A minibinder for a bacterial DUF3052 domain-containing protein

An exposed β-strand offers a partner backbone hydrogen bonds, but these must be won from water, and the side chains around them must also be accommodated. The site on this bacterial DUF3052 domain-containing protein posed that problem, with valines along a strand and lysines, an arginine and acidic residues nearby. Every structure and binding effect described here was predicted by computation, not measured.

The target sequence was: MQTAGYSGTPLAKKLGIKAGFKVMLVNAPEYYPDLFTDLPPDIVFVNDAHQLKDLIHIFVDDKAGYLAQLPLIKTQIVQNGSIWVSWPKKASKIKTDITEDVIRNYALQTGLVDVKVCAVNEVWSALKLVIRLADRK

The starting minibinder, of 93 residues, was: GIKTVTMKAVPYDDNGPDEDPGDEYYNFNNVPATTLEDAIYLMAEVIDLEGIYYLEITATDEDGNETTYYFLVFVKENGEPGDFDVTYEEVDN

Predicted structure:
Amino acid sequence: MQTAGYSGTPLAKKLGIKAGFKVMLVNAPEYYPDLFTDLPPDIVFVNDAHQLKDLIHIFVDDKAGYLAQLPLIKTQIVQNGSIWVSWPKKASKIKTDITEDVIRNYALQTGLVDVKVCAVNEVWSALKLVIRLADRK
Amino acid sequence: GIKTVTMKAVPYDDNGPDEDPGDEYYNFNNVPATTLEDAIYLMAEVIDLEGIYYLEITATDEDGNETTYYFLVFVKENGEPGDFDVTYEEVDN
């Protein structure tokens, strides 16, 4: 497993994945499990829309897909959960109309706030979205 | 007084702050804050990895005037996983 980004910290720690988490992946690359050297035990991968998740990691390469998905997945995290949105780095040369600013600006409109950026690998960046503290039930 | 802050914390080491802002950092964009101390504590709540961080806070007052402040923030686990002791010091740019 390789680490990416400045710090060299293993990816599960950077994403805040903890033991026992319920995790949903949306459009994740097939190599997603290979990204980790430090995956905690007892992770449950779920896709059921009626089950609340601790963490959702969505991969998007176009703005329209992101805008369609974010309101739906926001309803599927626990109040202290997170949504990581990954988009292609400019260095990857993948043609895309999605950027960090696009992700942030729409997230703010839907009641989420961005709090962290990290690299997933040489292709994908990730932005962490959380429910505003004041809005948590 | 301060109305909102935009702030970014990047890893800091012997080479100084991380110069590639798309790599790894913590941020808040245009969020309510009353004091710089409140802003620093807000950032401290989201930093989840121990280390030293270079924190830039741009504060906007009620008249729209912006002032930028810089801090080193020292984050250390306090014996409980995920619990951190945070100290900071203001620095020059």

Each mutant carried one replacement in the binder and was compared with the baseline, the best design up to that point. Only improvements were carried forward.

On the prediction, N15D made binding no different. Neither asparagine nor aspartate at this loop position kept in contact with the target, so the added charge apparently had nothing to act on.

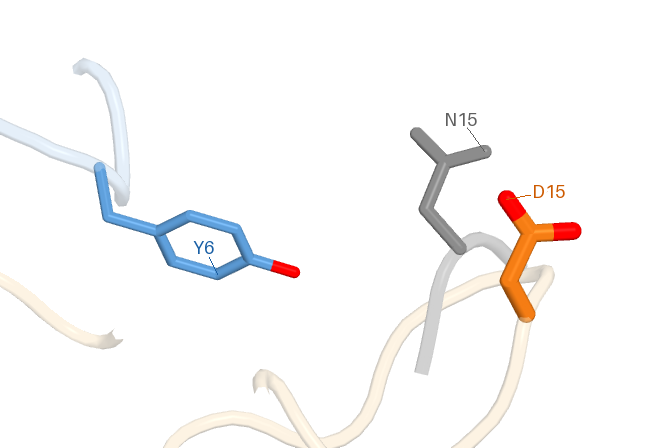
N15D is shown with target Tyr6, with the old side chain in gray, the new one in orange and the target in blue. Throughout, dashed lines are the polar contacts of just the one model drawn; the discussion ignores those that don't recur across predictions.

The replacement E24R was made in the binder, and the computed outcome for binding was a steep decline. In its loop, Glu24 had rested against target Gly5, Ser7 and Lys14, hydrogen bonding to the serine and forming a salt bridge with the lysine. The arginine mutant could not be placed reliably on the target. Reversing the charge beside Lys14 probably turned attraction into repulsion.

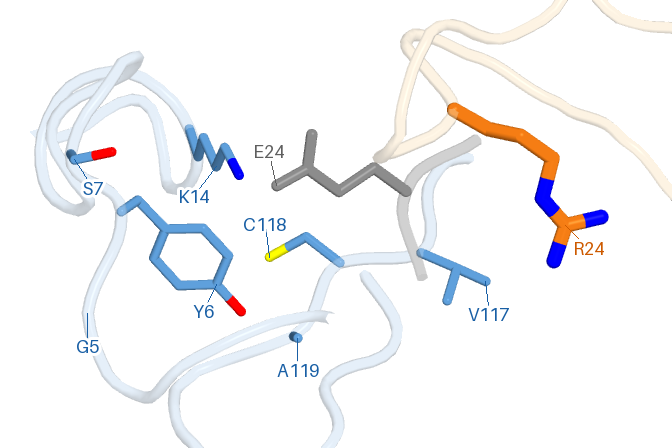
E24R is shown with target residues including Gly5, Ser7 and Lys14.

With Y25F, the binder was predicted to bind the target as before. Removing the hydroxyl from this second-strand residue cost a hydrogen bond to target Glu100, and binder Glu24 lost one to the side chain of target Ser7. Phenylalanine preserved the backbone hydrogen bond and packing with target Val117, which suggested that the hydroxyl was dispensable.

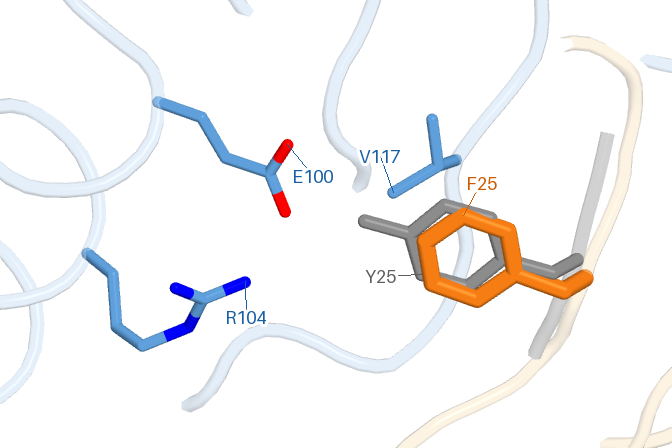
Y25F is shown with target Glu100, Arg104 and Val117.

The modelled interaction of the G22D mutant gained strength, making it the new baseline. Gly22, in a binder loop, had only grazed target Val117. In a shifted pose, Asp22 lay against target Tyr6, formed a salt bridge with Lys89 and took over the backbone hydrogen bond to target Ala119 from binder Asp23. Pairing a carboxylate with the lysine plausibly helped, although the shift may also have contributed.

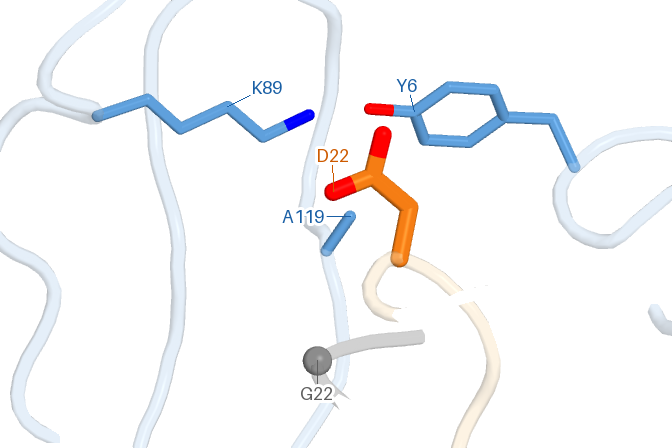
G22D is shown with target Tyr6, Lys89 and Ala119, with the old binder superimposed on the new pose.

By the calculation, Y26Q made binding far weaker. Tyr26, on the second strand, had lain along target Lys116 and hydrogen bonded to it, whereas the mutant gave no trustworthy complex. Glutamine can form hydrogen bonds too, so the likelier loss was the broad aromatic face, which suits the hydrocarbon stem of a lysine.

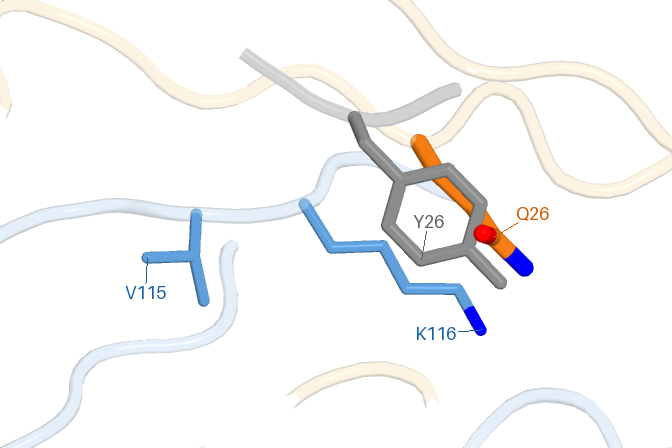
Y26Q is shown with target Val115 and Lys116.

F74Y was introduced next, and the predicted outcome was no change in binding. This position on the binder's fourth strand made no lasting contact with the target, with or without the hydroxyl.

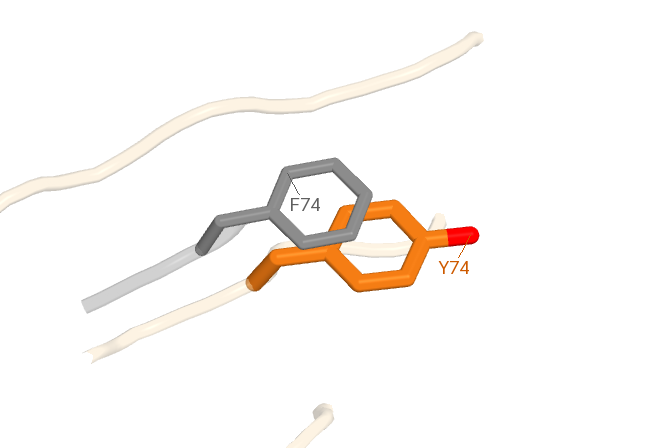
F74Y is shown with no target residue near enough to be drawn.

Carrying D22S, the binder was expected to bind the target less readily. Serine merely brushed target Val117, giving up the packing on Tyr6 and the salt bridge with Lys89. The backbone bond to target Ala119 returned to binder Asp23, and binder Glu45 parted from target Leu133. Serine thus resembled glycine, supporting the inference that the aspartate's charge mattered.

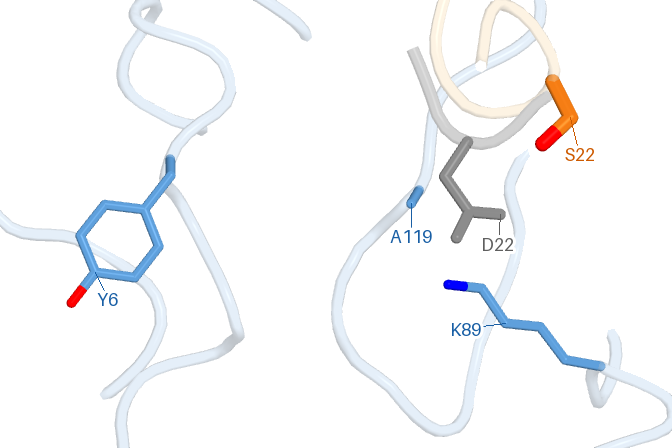
D22S is shown with target Tyr6, Lys89 and Ala119.

The computed interaction of the N27T mutant kept the strength of the baseline. On the second strand, threonine exchanged the asparagine's hydrogen bond to target Asp114 for packing against Asp114 and Val115, while the backbone bond to Val115 remained. Loss and gain seemed to balance.

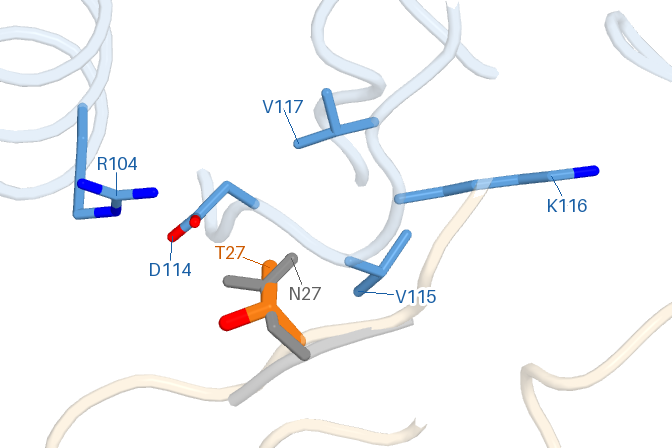
N27T is shown with target residues including Asp114 and Val115.

On the prediction, L42F made binding much weaker. Leu42, in the binder's first helix, had made only glancing contact with target Leu133, and no dependable arrangement emerged for the mutant. So light a contact did not explain so large an effect, although the rigid ring may have crowded the interface or the binder's own fold.

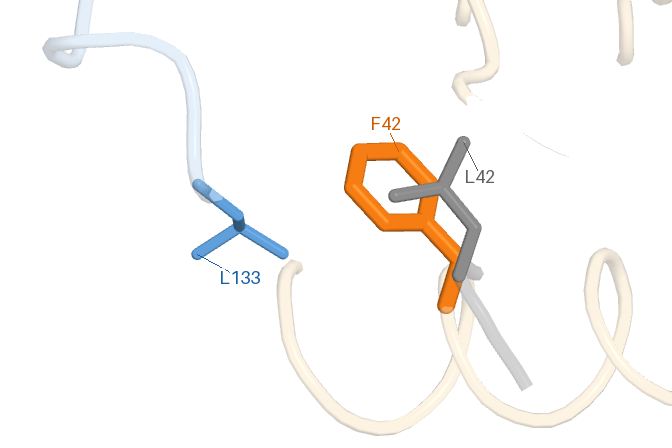
L42F is shown with target Leu133, with the mutant superimposed on the earlier design's pose.

The binder was given D23L, and predicted binding declined sharply. The loop residue Asp23 had sat against target Gly5, while the leucine mutant's placement was uncertain. That contact offered little explanation, but a hydrophobic side chain may have been ill suited to an acidic loop near the target's lysines.

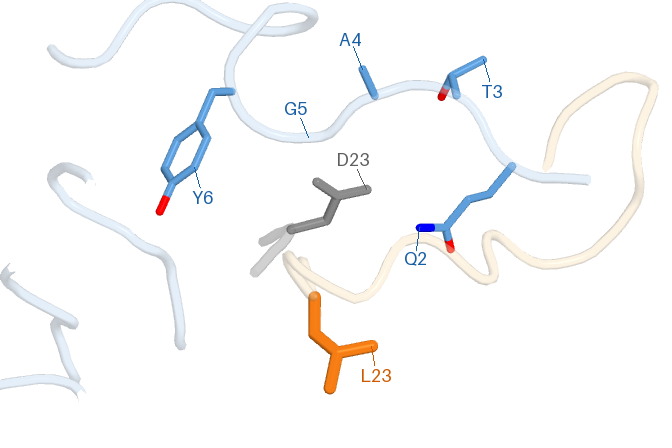
D23L is shown with target Gln2 through Tyr6, with the mutant superimposed on the earlier design's pose.

With E19K, the modelled binder engaged the target as readily as before. Neither residue at this loop position held a steady contact. Elsewhere, binder Asp13 gained packing on target Tyr6 and binder Glu45 lost it on target Leu133. Charge reversal appeared tolerable where the side chain had no partner.

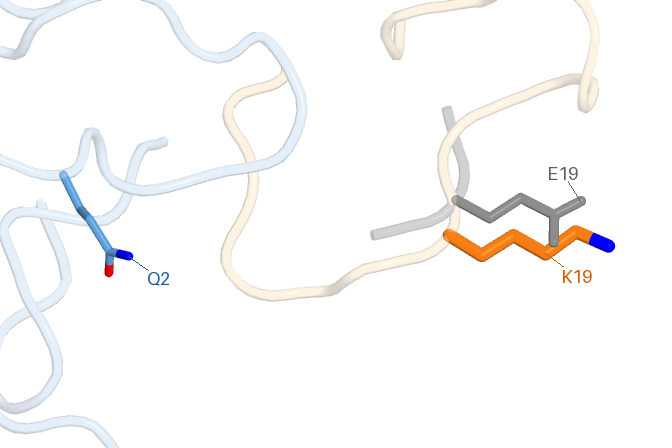
E19K is shown with target Gln2.

The interaction made by the L49W mutant matched the baseline in predicted strength. Leu49, in a loop, had touched target Thr9 and Lys13. Tryptophan spread over target Lys13, Gly16 and Lys18 and hydrogen bonded to the Lys13 backbone. Among other changes, binder Asp23 and Glu24 gained salt bridges to target Lys14 and Lys116, but binder Asp22 lost its bridge to target Lys89 and binder Asn29 its packing on target Arg104. The new contacts apparently did no more than offset the losses.

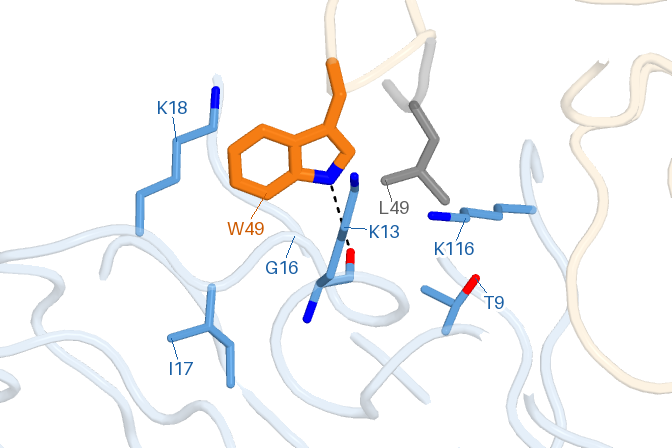
L49W is shown with target residues including Thr9, Lys13, Gly16 and Lys18.

As calculated, L42N made binding weaker. Asparagine lost the leucine's faint contact with target Leu133, and binder Glu45 also left that residue. New contacts from binder Pro11, Asp13 and Asp18 to target Tyr6 did not compensate. Since both a larger aromatic and a smaller polar residue fared worse, the helix probably depended on leucine's combination of shape and hydrophobicity.

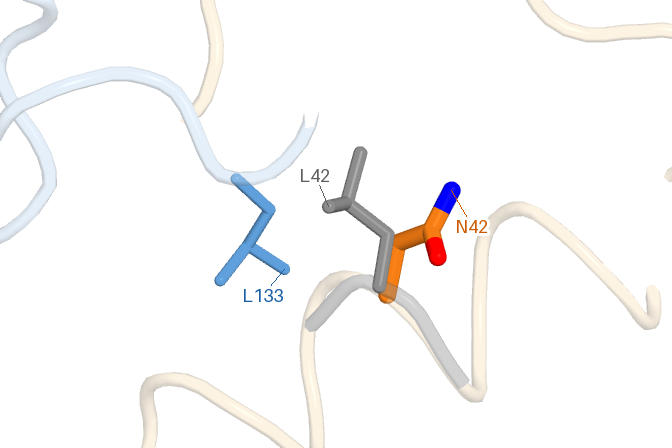
L42N is shown with target Leu133.

The replacement Y25A was made, and the computed outcome was an improvement in binding that set a new baseline. By this stage Tyr25 still leaned on target Val117 but no longer hydrogen bonded to Glu100. Alanine shed that packing and kept the backbone bond to Val117, while binder Asp20 gained a hydrogen bond to the backbone of target Tyr6. Taken with the neutral Y25F, this suggested that the backbone did the useful work here and that removing the ring let neighbouring residues settle.

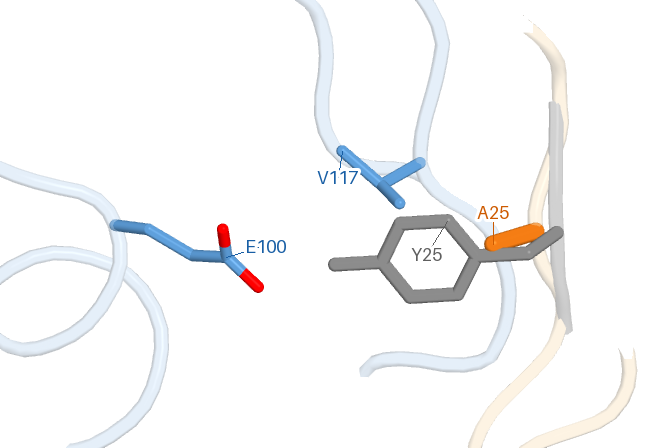
Y25A is shown with target Glu100 and Val117.

Bearing N27Q, the binder was predicted to bind the target far more readily, and this mutant became the baseline. Glutamine retained the asparagine's hydrogen bonds to target Asp114 and the Val115 backbone, added one to Glu100, and lay against Val115 and Val117. Its extra methylene probably gave it the reach to combine polar bonding with packing, where threonine had traded one for the other. Binder Ala25 may have left room for it, but glutamine was never tried alongside Tyr25.

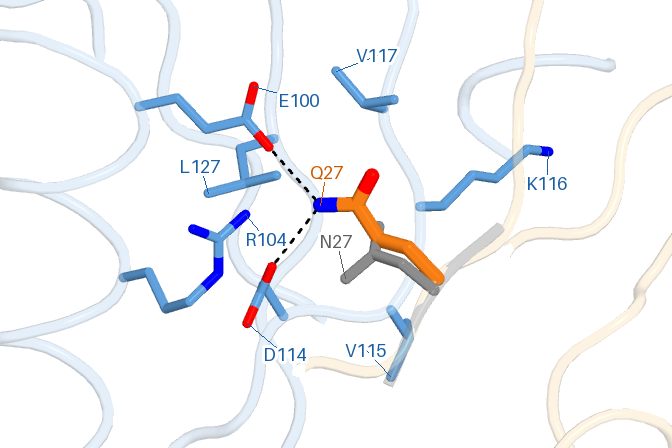
N27Q is shown with target residues including Glu100, Asp114, Val115 and Val117.

The modelled interaction of the E24N mutant lost strength against the baseline, in which Glu24 now hydrogen bonded to target Thr9 and rested on Lys116. Asparagine instead touched target Lys14 and hydrogen bonded to Lys116. Binder Asp23 gained a salt bridge to target Lys14, but binder Asp22 lost its bridge to target Lys89 and its packing on Ala119. As with E24R, the result pointed to a preference for negative charge among these lysines.

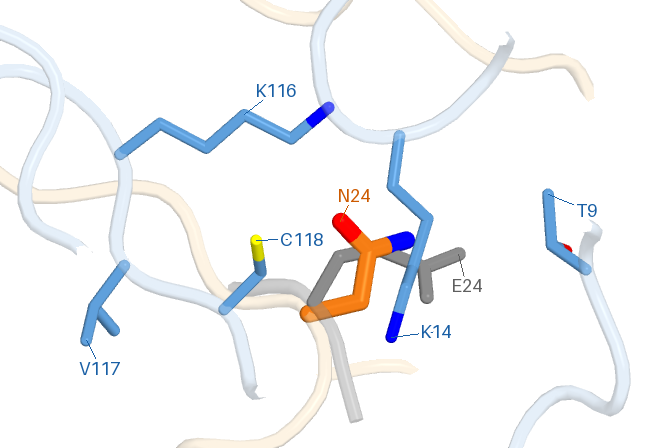
E24N is shown with target residues including Thr9, Lys14 and Lys116.

On the prediction, L49K made binding weaker. Lysine kept the leucine's contact with target Lys13 and added packing and a hydrogen bond at Thr9. Binder Asp23 also met target Tyr6, and binder Glu24 formed a salt bridge with target Lys116. These gains did not explain the decline. Repulsion from target Lys13 was a possible cause, consistent with the tolerance of uncharged tryptophan.

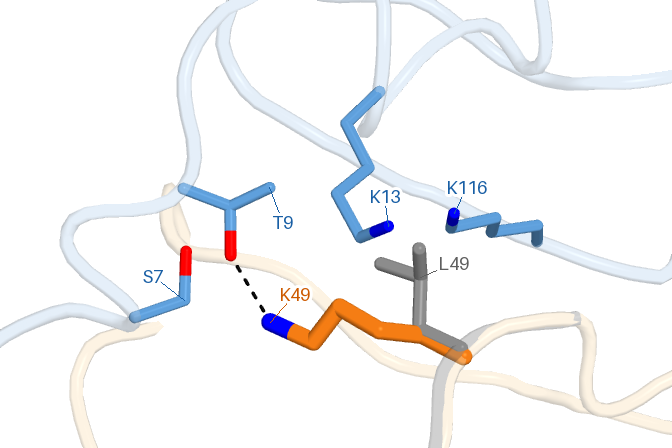
L49K is shown with target Ser7, Thr9, Lys13 and Lys116.

The best design overall was G22D/Y25A/N27Q, which had a confidently modelled interface and far better predicted binding than the start.

Its sequence was: GIKTVTMKAVPYDDNGPDEDPDDEAYQFNNVPATTLEDAIYLMAEVIDLEGIYYLEITATDEDGNETTYYFLVFVKENGEPGDFDVTYEEVDN

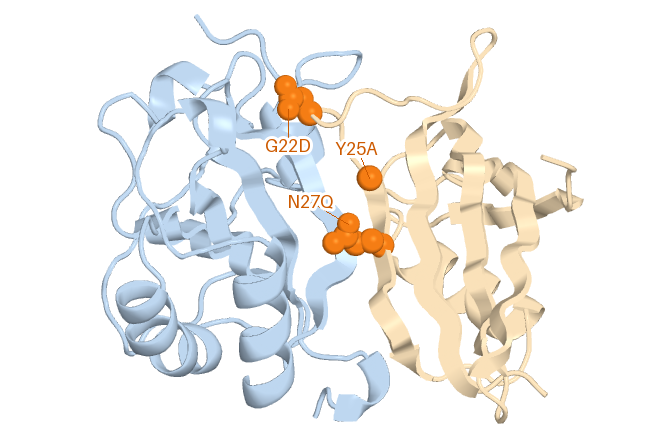
The whole final complex is shown with the target in pale blue, the binder in pale orange and the side chains changed by G22D/Y25A/N27Q as orange spheres.

The predictions favored a binder whose backbone paired with target Ala119, Val117 and Val115 through positions 22, 25 and 27. Along that stretch they preferred aspartate at 22 for target Lys89, a small alanine at 25, and glutamine at 27 to span target Glu100 and Asp114. Glutamate at 24 and tyrosine at 26 suited the surroundings of target Lys116, and an uncharged, hydrophobic side chain at 49 suited target Lys13. Other binder residues supported the interface but were never varied: Phe28 and Val46 covered target Val115, Asn29 met target Arg104 and Asp114, and Asp48 paired with target Lys116 and Lys128.

The predictions disfavored removing the binder's acids at 22, 23 or 24, placing positive charge at 24 or 49, exchanging the ring at 26 for an amide, and replacing Leu42 with a bulkier or more polar residue. Added contacts alone did not ensure better computed binding, which seemed to depend on matching each side chain's charge and length to the target while keeping the backbone pairing intact.